A binder for this PPM-type phosphatase domain-containing protein from Paenibacillus has to satisfy two kinds of chemistry at once. The site combines exposed methionines, leucines and valines, which invite oily partners, with charged and polar groups that are costly to bury unpaired. A 94-residue minibinder was changed step by step against this surface. All structures and outcomes here came from computation, and none was measured.

The target sequence: MKSLRMSMPGHEKAHPEENFHFVSSQQADHPLTSYKGRLTCRYGYGLAAESATYGDNGQDFAAIHVEGDVCTFVLCDGVSMSYYGDFAARYLGKALHGWMLETKEWSVSRLQQYLTNITIPASRELSTYQAVHHEKVPIMLREVLETKKKHGSQSMYICGRIQLGSGKKGSTLQLAWQGDSRIRLFQNGTELEQSFEVTRATSERWSTLQGPIGGTPHVYEKSFKSSEQIVLRLYTDGMGELDPIGLHLPDEQIQVLLDAHHTGGLEDDAAFIEISFTS

The starting binder: SKFRKHVNSLKEIVEINNLYQRSDPDVSAVYKKLISLSDINRQEAAMEEFDKNAEKYSPAAQILIKKILKLIRNAKKDPELAEFHAQGIRVLRM

## Step 1: Arg93 and Met94

In terms of binding the target, glutamate in place of Arg93 and aspartate in place of Met94 presumably made the binder far inferior to the starting design. Arg93 had only grazed the target, but the binder's terminal Met94 had nestled against the target's Tyr84, Val137 and Leu145. The variant could not be placed reliably. Putting an acid in that oily niche may have been the problem, and both changes were dropped.

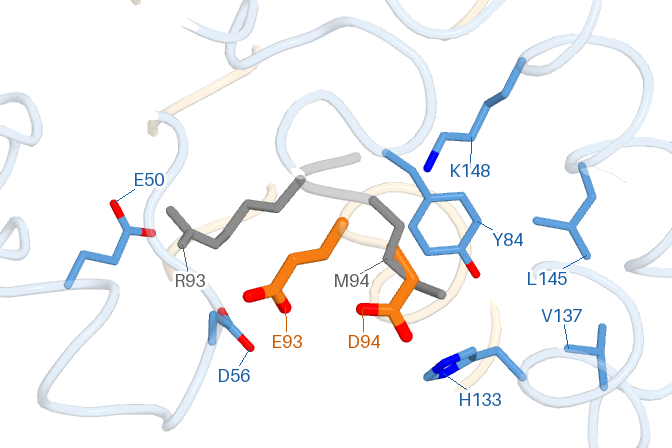
Aspartate at 94 and glutamate at 93 near the target's Glu50, Tyr84 and Leu145, with old side chains gray, new ones orange and target residues blue. Each close-up shows one of several predicted models, with close polar atoms joined by dashes; the text counts only contacts that most of the models share.

## Step 2: Ser36, Ser38 and Met94

With threonine in place of Ser36, asparagine in place of Ser38 and phenylalanine in place of Met94, binding was likely to be comparable. The binder's Asn38 lost serine's hydrogen bonds to the target's Glu50. Phe94 kept the target's Tyr84 and Leu145 and exchanged Val137 for His133, suggesting room for another hydrophobic residue. The starting design was retained.

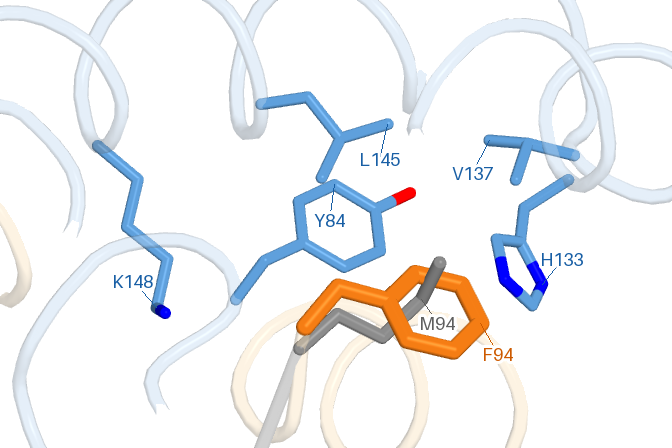
Phenylalanine in place of Met94, near the target's Tyr84, His133, Val137 and Leu145.

## Step 3: Phe3, Arg90 and Arg93

Lysine in place of Phe3, tyrosine in place of Arg90 and isoleucine in place of Arg93 were together predicted to be strongly unfavorable. The binder's Tyr90 gained contact with the target's Tyr54 and a hydrogen bond to Asp56. In the first helix, however, Lys3 scarcely reached the target's Met140, which phenylalanine had covered. That lost hydrophobic contact may have mattered, and the set was discarded.

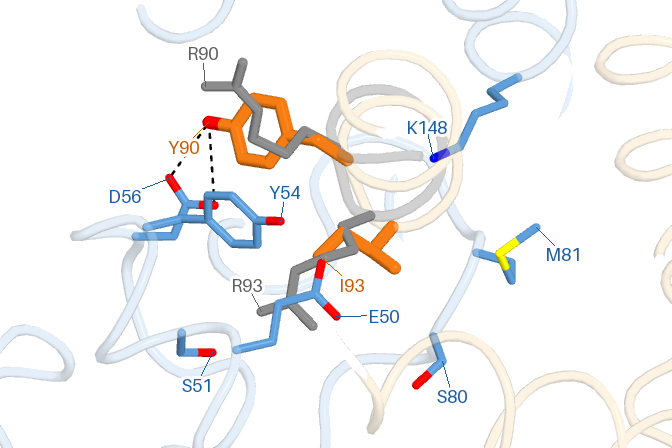
Tyrosine at 90 and isoleucine at 93, with the target's Tyr54, Asp56 and Lys148.

## Step 4: Phe3 and Lys32

Isoleucine in place of Phe3 and glycine in place of Lys32 made predicted binding much weaker. The binder's Ile3 did not hold the target's Met140, and glycine erased the salt bridge from the binder's second helix to the target's Asp268. The binder shifted, also losing its Arg4 bridge to the target's Glu143. Neither change was kept.

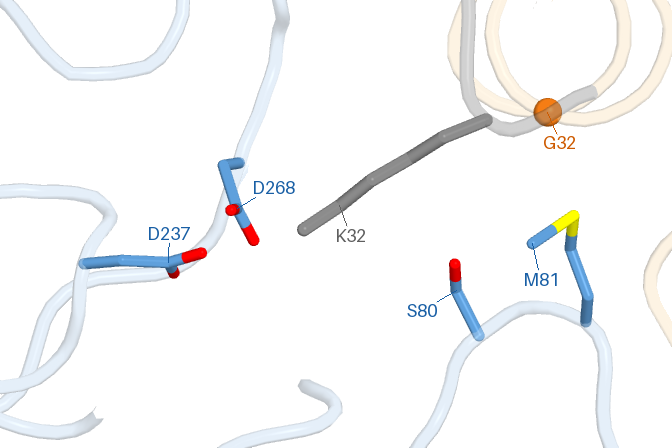
Glycine in place of Lys32, near the target's Met81, Asp237 and Asp268.

## Step 5: Lys32 and Phe84

Leucine in place of Lys32 and asparagine in place of Phe84 presumably left a far inferior binder. Leucine touched the target's Met81 but could not pair with Asp268. In the binder's last helix, the small, polar Asn84 gave up phenylalanine's contact with the target's Leu141. The binder moved again, and the pair was rejected.

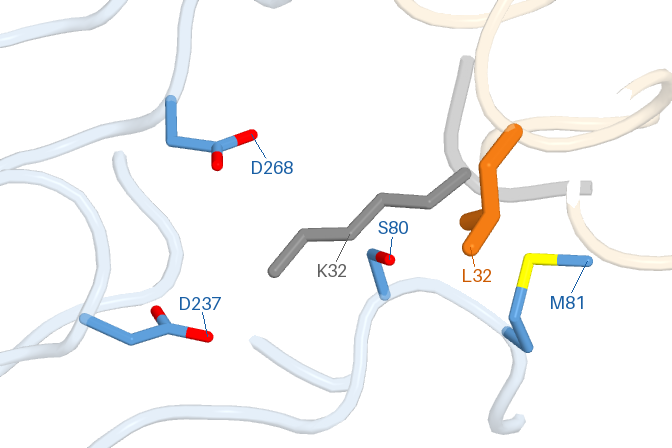
Leucine in place of Lys32, near the target's Met81 and Asp268.

## Step 6: Arg4, Gln87 and Arg90

With glutamate in place of both Arg4 and Gln87, and glycine in place of Arg90, binding was expected to be comparable. The binder's Glu4 still met the target's Met140 but lost the bridge to Glu143, while positions 87 and 90 had contributed little contact. A new bridge from the binder's Arg22 to the target's Asp237 may have compensated. The starting design stayed.

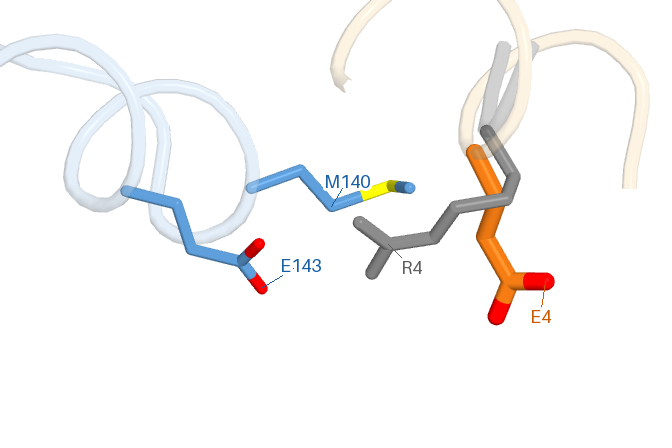
Glutamate in place of Arg4, beside the target's Met140 and Glu143.

## Step 7: Lys32, Ser36 and Arg42

Glutamate in place of Lys32, with valine in place of both Ser36 and Arg42, was modelled as very unfavorable. The binder's Val36 met the target's Glu50, and position 42 stayed out of contact. Glu32 lost the bridge to the target's Asp268, and the binder shifted, plausibly because like charges repel. Nothing was carried forward.

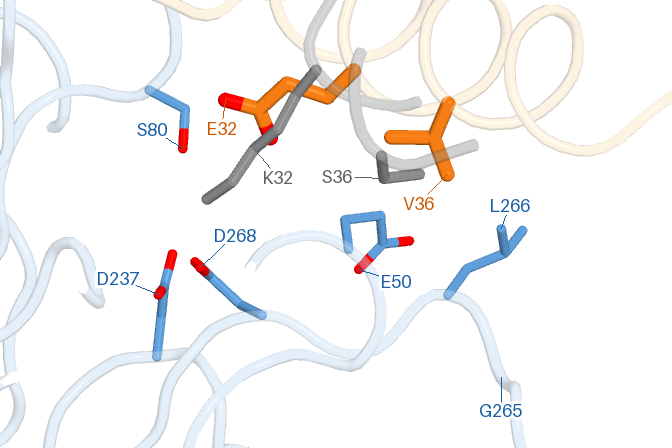
Glutamate at 32 and valine at 36, with the target's Glu50, Asp237 and Asp268.

## Step 8: Lys32, Ile35 and Leu92

Arginine in place of Lys32, valine in place of Ile35 and methionine in place of Leu92 left predicted binding about the same. The binder's Arg32 bridged to the target's Asp237 instead of Asp268, suggesting that either acid could serve. Val35 lost only a faint contact, and Met92 preserved a backbone hydrogen bond to the target's Lys148. The starting design remained.

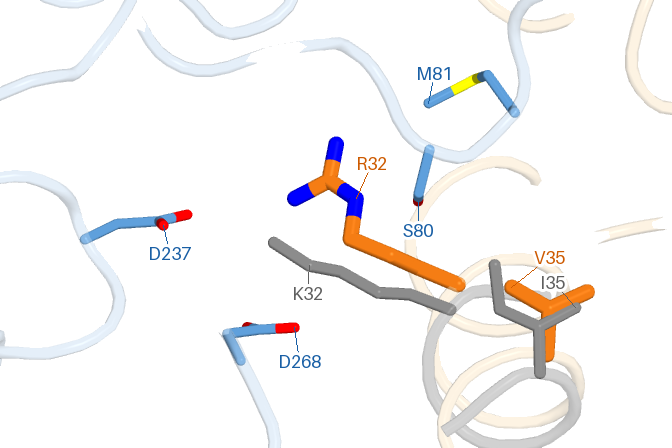
Arginine at 32 and valine at 35, with the target's Ser80, Asp237 and Asp268.

## Step 9: Asn17 and Ser23

For binding the target, glutamine in place of Asn17 and asparagine in place of Ser23 presumably made a superior binder. Gln17, in the first helix, lay against the target's Met81 as before, and loop position 23 still made no lasting contact. The gains were indirect: the binder's Asn18 added a hydrogen bond to the target's His151, and its Gln21 one to Arg205. This became the best design so far.

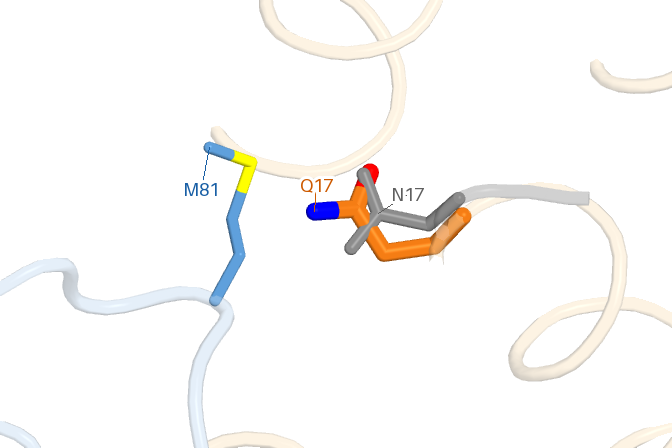
Glutamine in place of Asn17, beside the target's Met81.

## Step 10: Glu15, Lys33 and Met94

With proline in place of Glu15, arginine in place of Lys33 and glutamate in place of Met94, binding was likely to be far poorer than for the best design so far. No dependable arrangement emerged. Proline could have disrupted the binder's first helix, and an acid again replaced the methionine that had rested against the target's Val137 and Leu145. All were dropped.

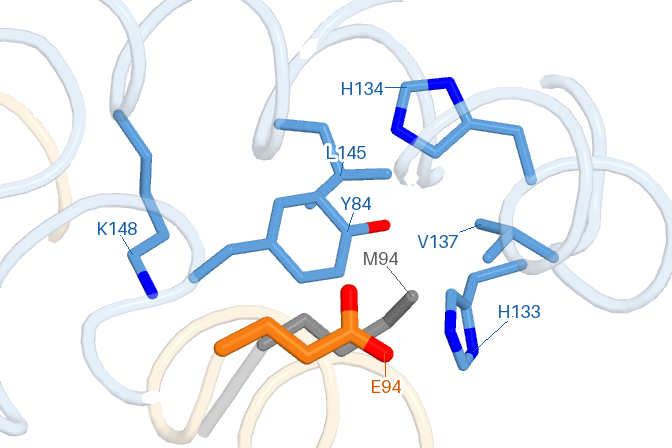
Glutamate in place of Met94, laid onto the earlier design's pose near the target's Tyr84, Val137 and Leu145.

## Step 11: Arg4, Gln21 and Leu92

Leucine in place of Arg4, threonine in place of Gln21 and glutamine in place of Leu92 were predicted to be unfavorable. The binder's Gln92 kept the backbone bond to the target's Lys148. Leu4 lost the bridge to the target's Glu143, though step 6 had tolerated that, and the shorter Thr21 lost the hydrogen bond to the target's Arg205. The set was not kept.

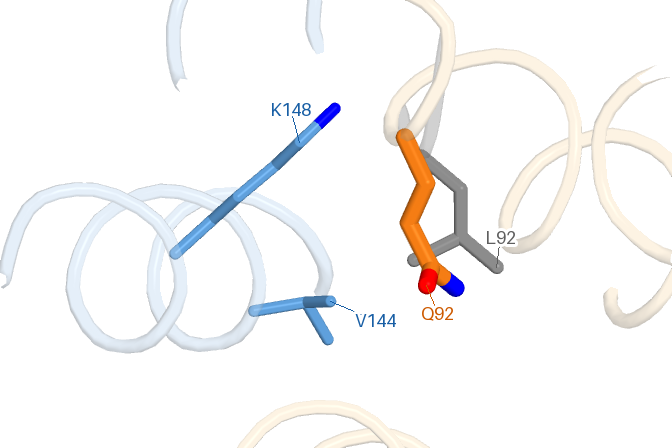
Glutamine in place of Leu92, with the target's Val144 and Lys148.

## Step 12: Ser36 and Ser38

Tyrosine in place of Ser36 and lysine in place of Ser38 made computed binding weaker. The binder's Tyr36 reached the target's Ala48. Lys38 kept a backbone bond to the target's Glu50 but lost serine's side-chain bonds to Glu50 and Tyr54, and the binder's distant Arg4 lost its contacts. The added bulk may have unsettled the fit, and both serines stayed.

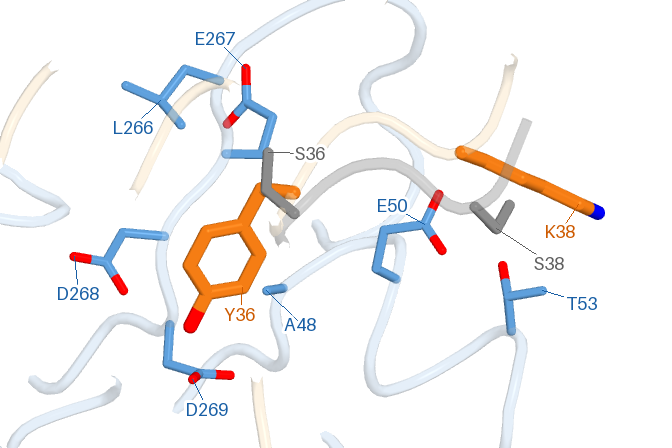
Tyrosine at 36 and lysine at 38, with the target's Ala48, Glu50 and Thr53.

## Step 13: Asn18 and Ser36

Tryptophan in place of Asn18 and asparagine in place of Ser36 presumably left the binder on par with the best design so far. Trp18 still hydrogen-bonded to the target's His151 but gave up the bond to Thr147's backbone, while Asn36 gained one to the backbone of the target's Glu267. The trade appeared even and was not adopted.

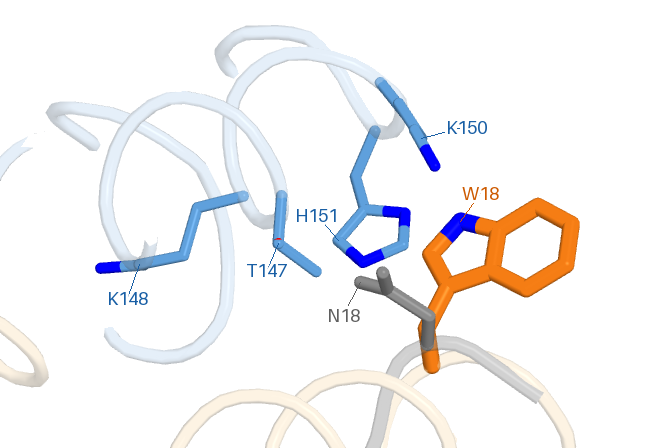
Tryptophan in place of Asn18, with the target's Thr147, Lys150 and His151.

## Step 14: Gln17, Ala29 and Ala86

With asparagine in place of Gln17 and lysine in place of both Ala29 and Ala86, binding was likely to be better. The restored Asn17 hydrogen-bonded to the backbone of the target's Met81, while the lysines made little or no contact. The binder's Arg90 and Arg93 gained hydrogen bonds to the target's Tyr54 and Gln59 respectively, although Met94 lost its bond to the target's Tyr84. No single change could be credited, and together they gave the new best design so far.

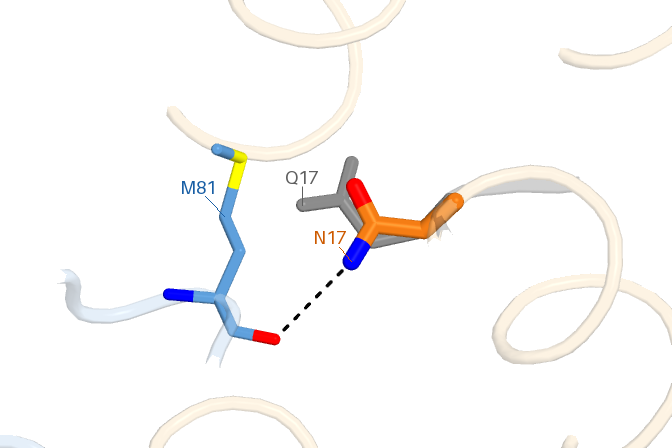
Asparagine in place of Gln17, beside the target's Met81.

## Step 15: Lys11, Lys32 and Arg90

Isoleucine in place of Lys11, aspartate in place of Lys32 and leucine in place of Arg90 were modelled as highly unfavorable. They removed salt bridges to the target's Glu143, Asp268 and Asp56, respectively. The binder's Ile11 still touched the target's Val144 and its Asp32 bonded to the target's Ser80, apparently poor compensation for the lost charge pairs. All were rejected.

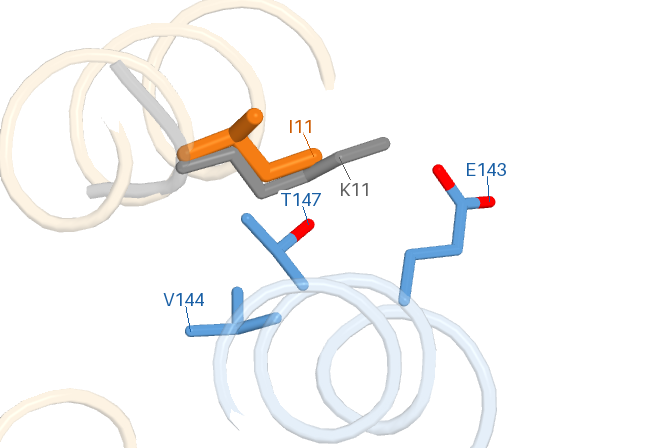
Isoleucine in place of Lys11, with the target's Glu143, Val144 and Thr147.

## Step 16: Lys32, Ile35 and Ser38

Histidine in place of both Lys32 and Ile35, with lysine in place of Ser38, made predicted binding much weaker. The binder's His32, probably mostly neutral, hydrogen-bonded to the target's Glu50 and Glu267 but formed no salt bridge. His35 lost contact with the target's Ser80, Lys38 lost the bonds to the target's Glu50, and the binder shifted. These changes were discarded.

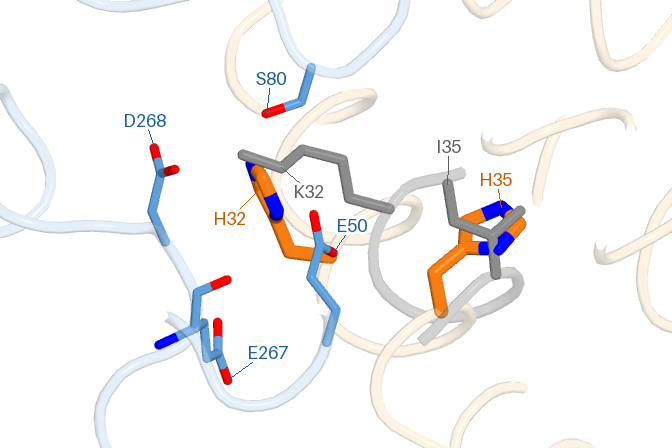
Histidine at 32 and 35 near the target's Glu50, Ser80 and Asp268, with the old binder laid onto the new pose.

## What this target wants

The best design overall came from step 14 and was predicted to bind far better than the start. It differed only by asparagine in place of Ser23 and lysine in place of Ala29 and Ala86, so direct contacts do not readily explain the gain.

The final binder: SKFRKHVNSLKEIVEINNLYQRNDPDVSKVYKKLISLSDINRQEAAMEEFDKNAEKYSPAAQILIKKILKLIRNAKKDPELAEFHKQGIRVLRM

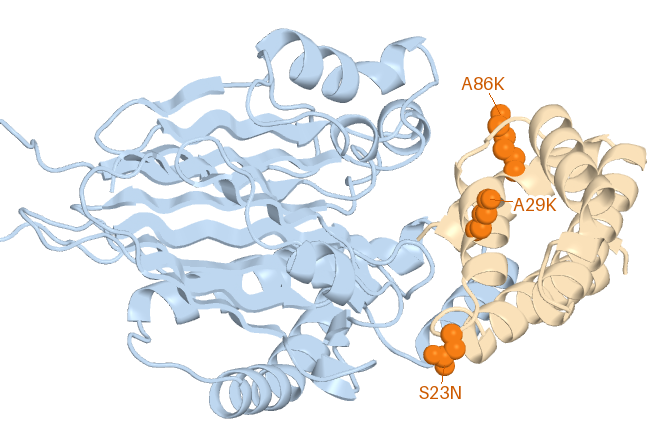
The final complex, with the target pale blue, the binder pale orange and side chains that differ from the start as orange spheres.

Since changes always came in groups, lessons about single positions are inferences. The predictions favored hydrophobic cover for the target's Met140, Leu141, Val144 and Leu145, supplied by the binder's Phe3, Val7, Leu10, Phe84 and Val91, with methionine or phenylalanine at 94. They favored lysine or arginine at 32, facing the target's Asp268 or Asp237: every variant without either fared far worse.

The best model also paired the binder's Lys11 with the target's Glu143 and its Arg90 with Asp56. The binder's Asn17, Asn18, Gln21 and Ser38 supplied hydrogen bonds to the target's Met81, His151, Arg205 and Glu50, respectively. The predictions argued against an acid at 94, lysine at 38, and giving up the aromatic rings at 3 and 84.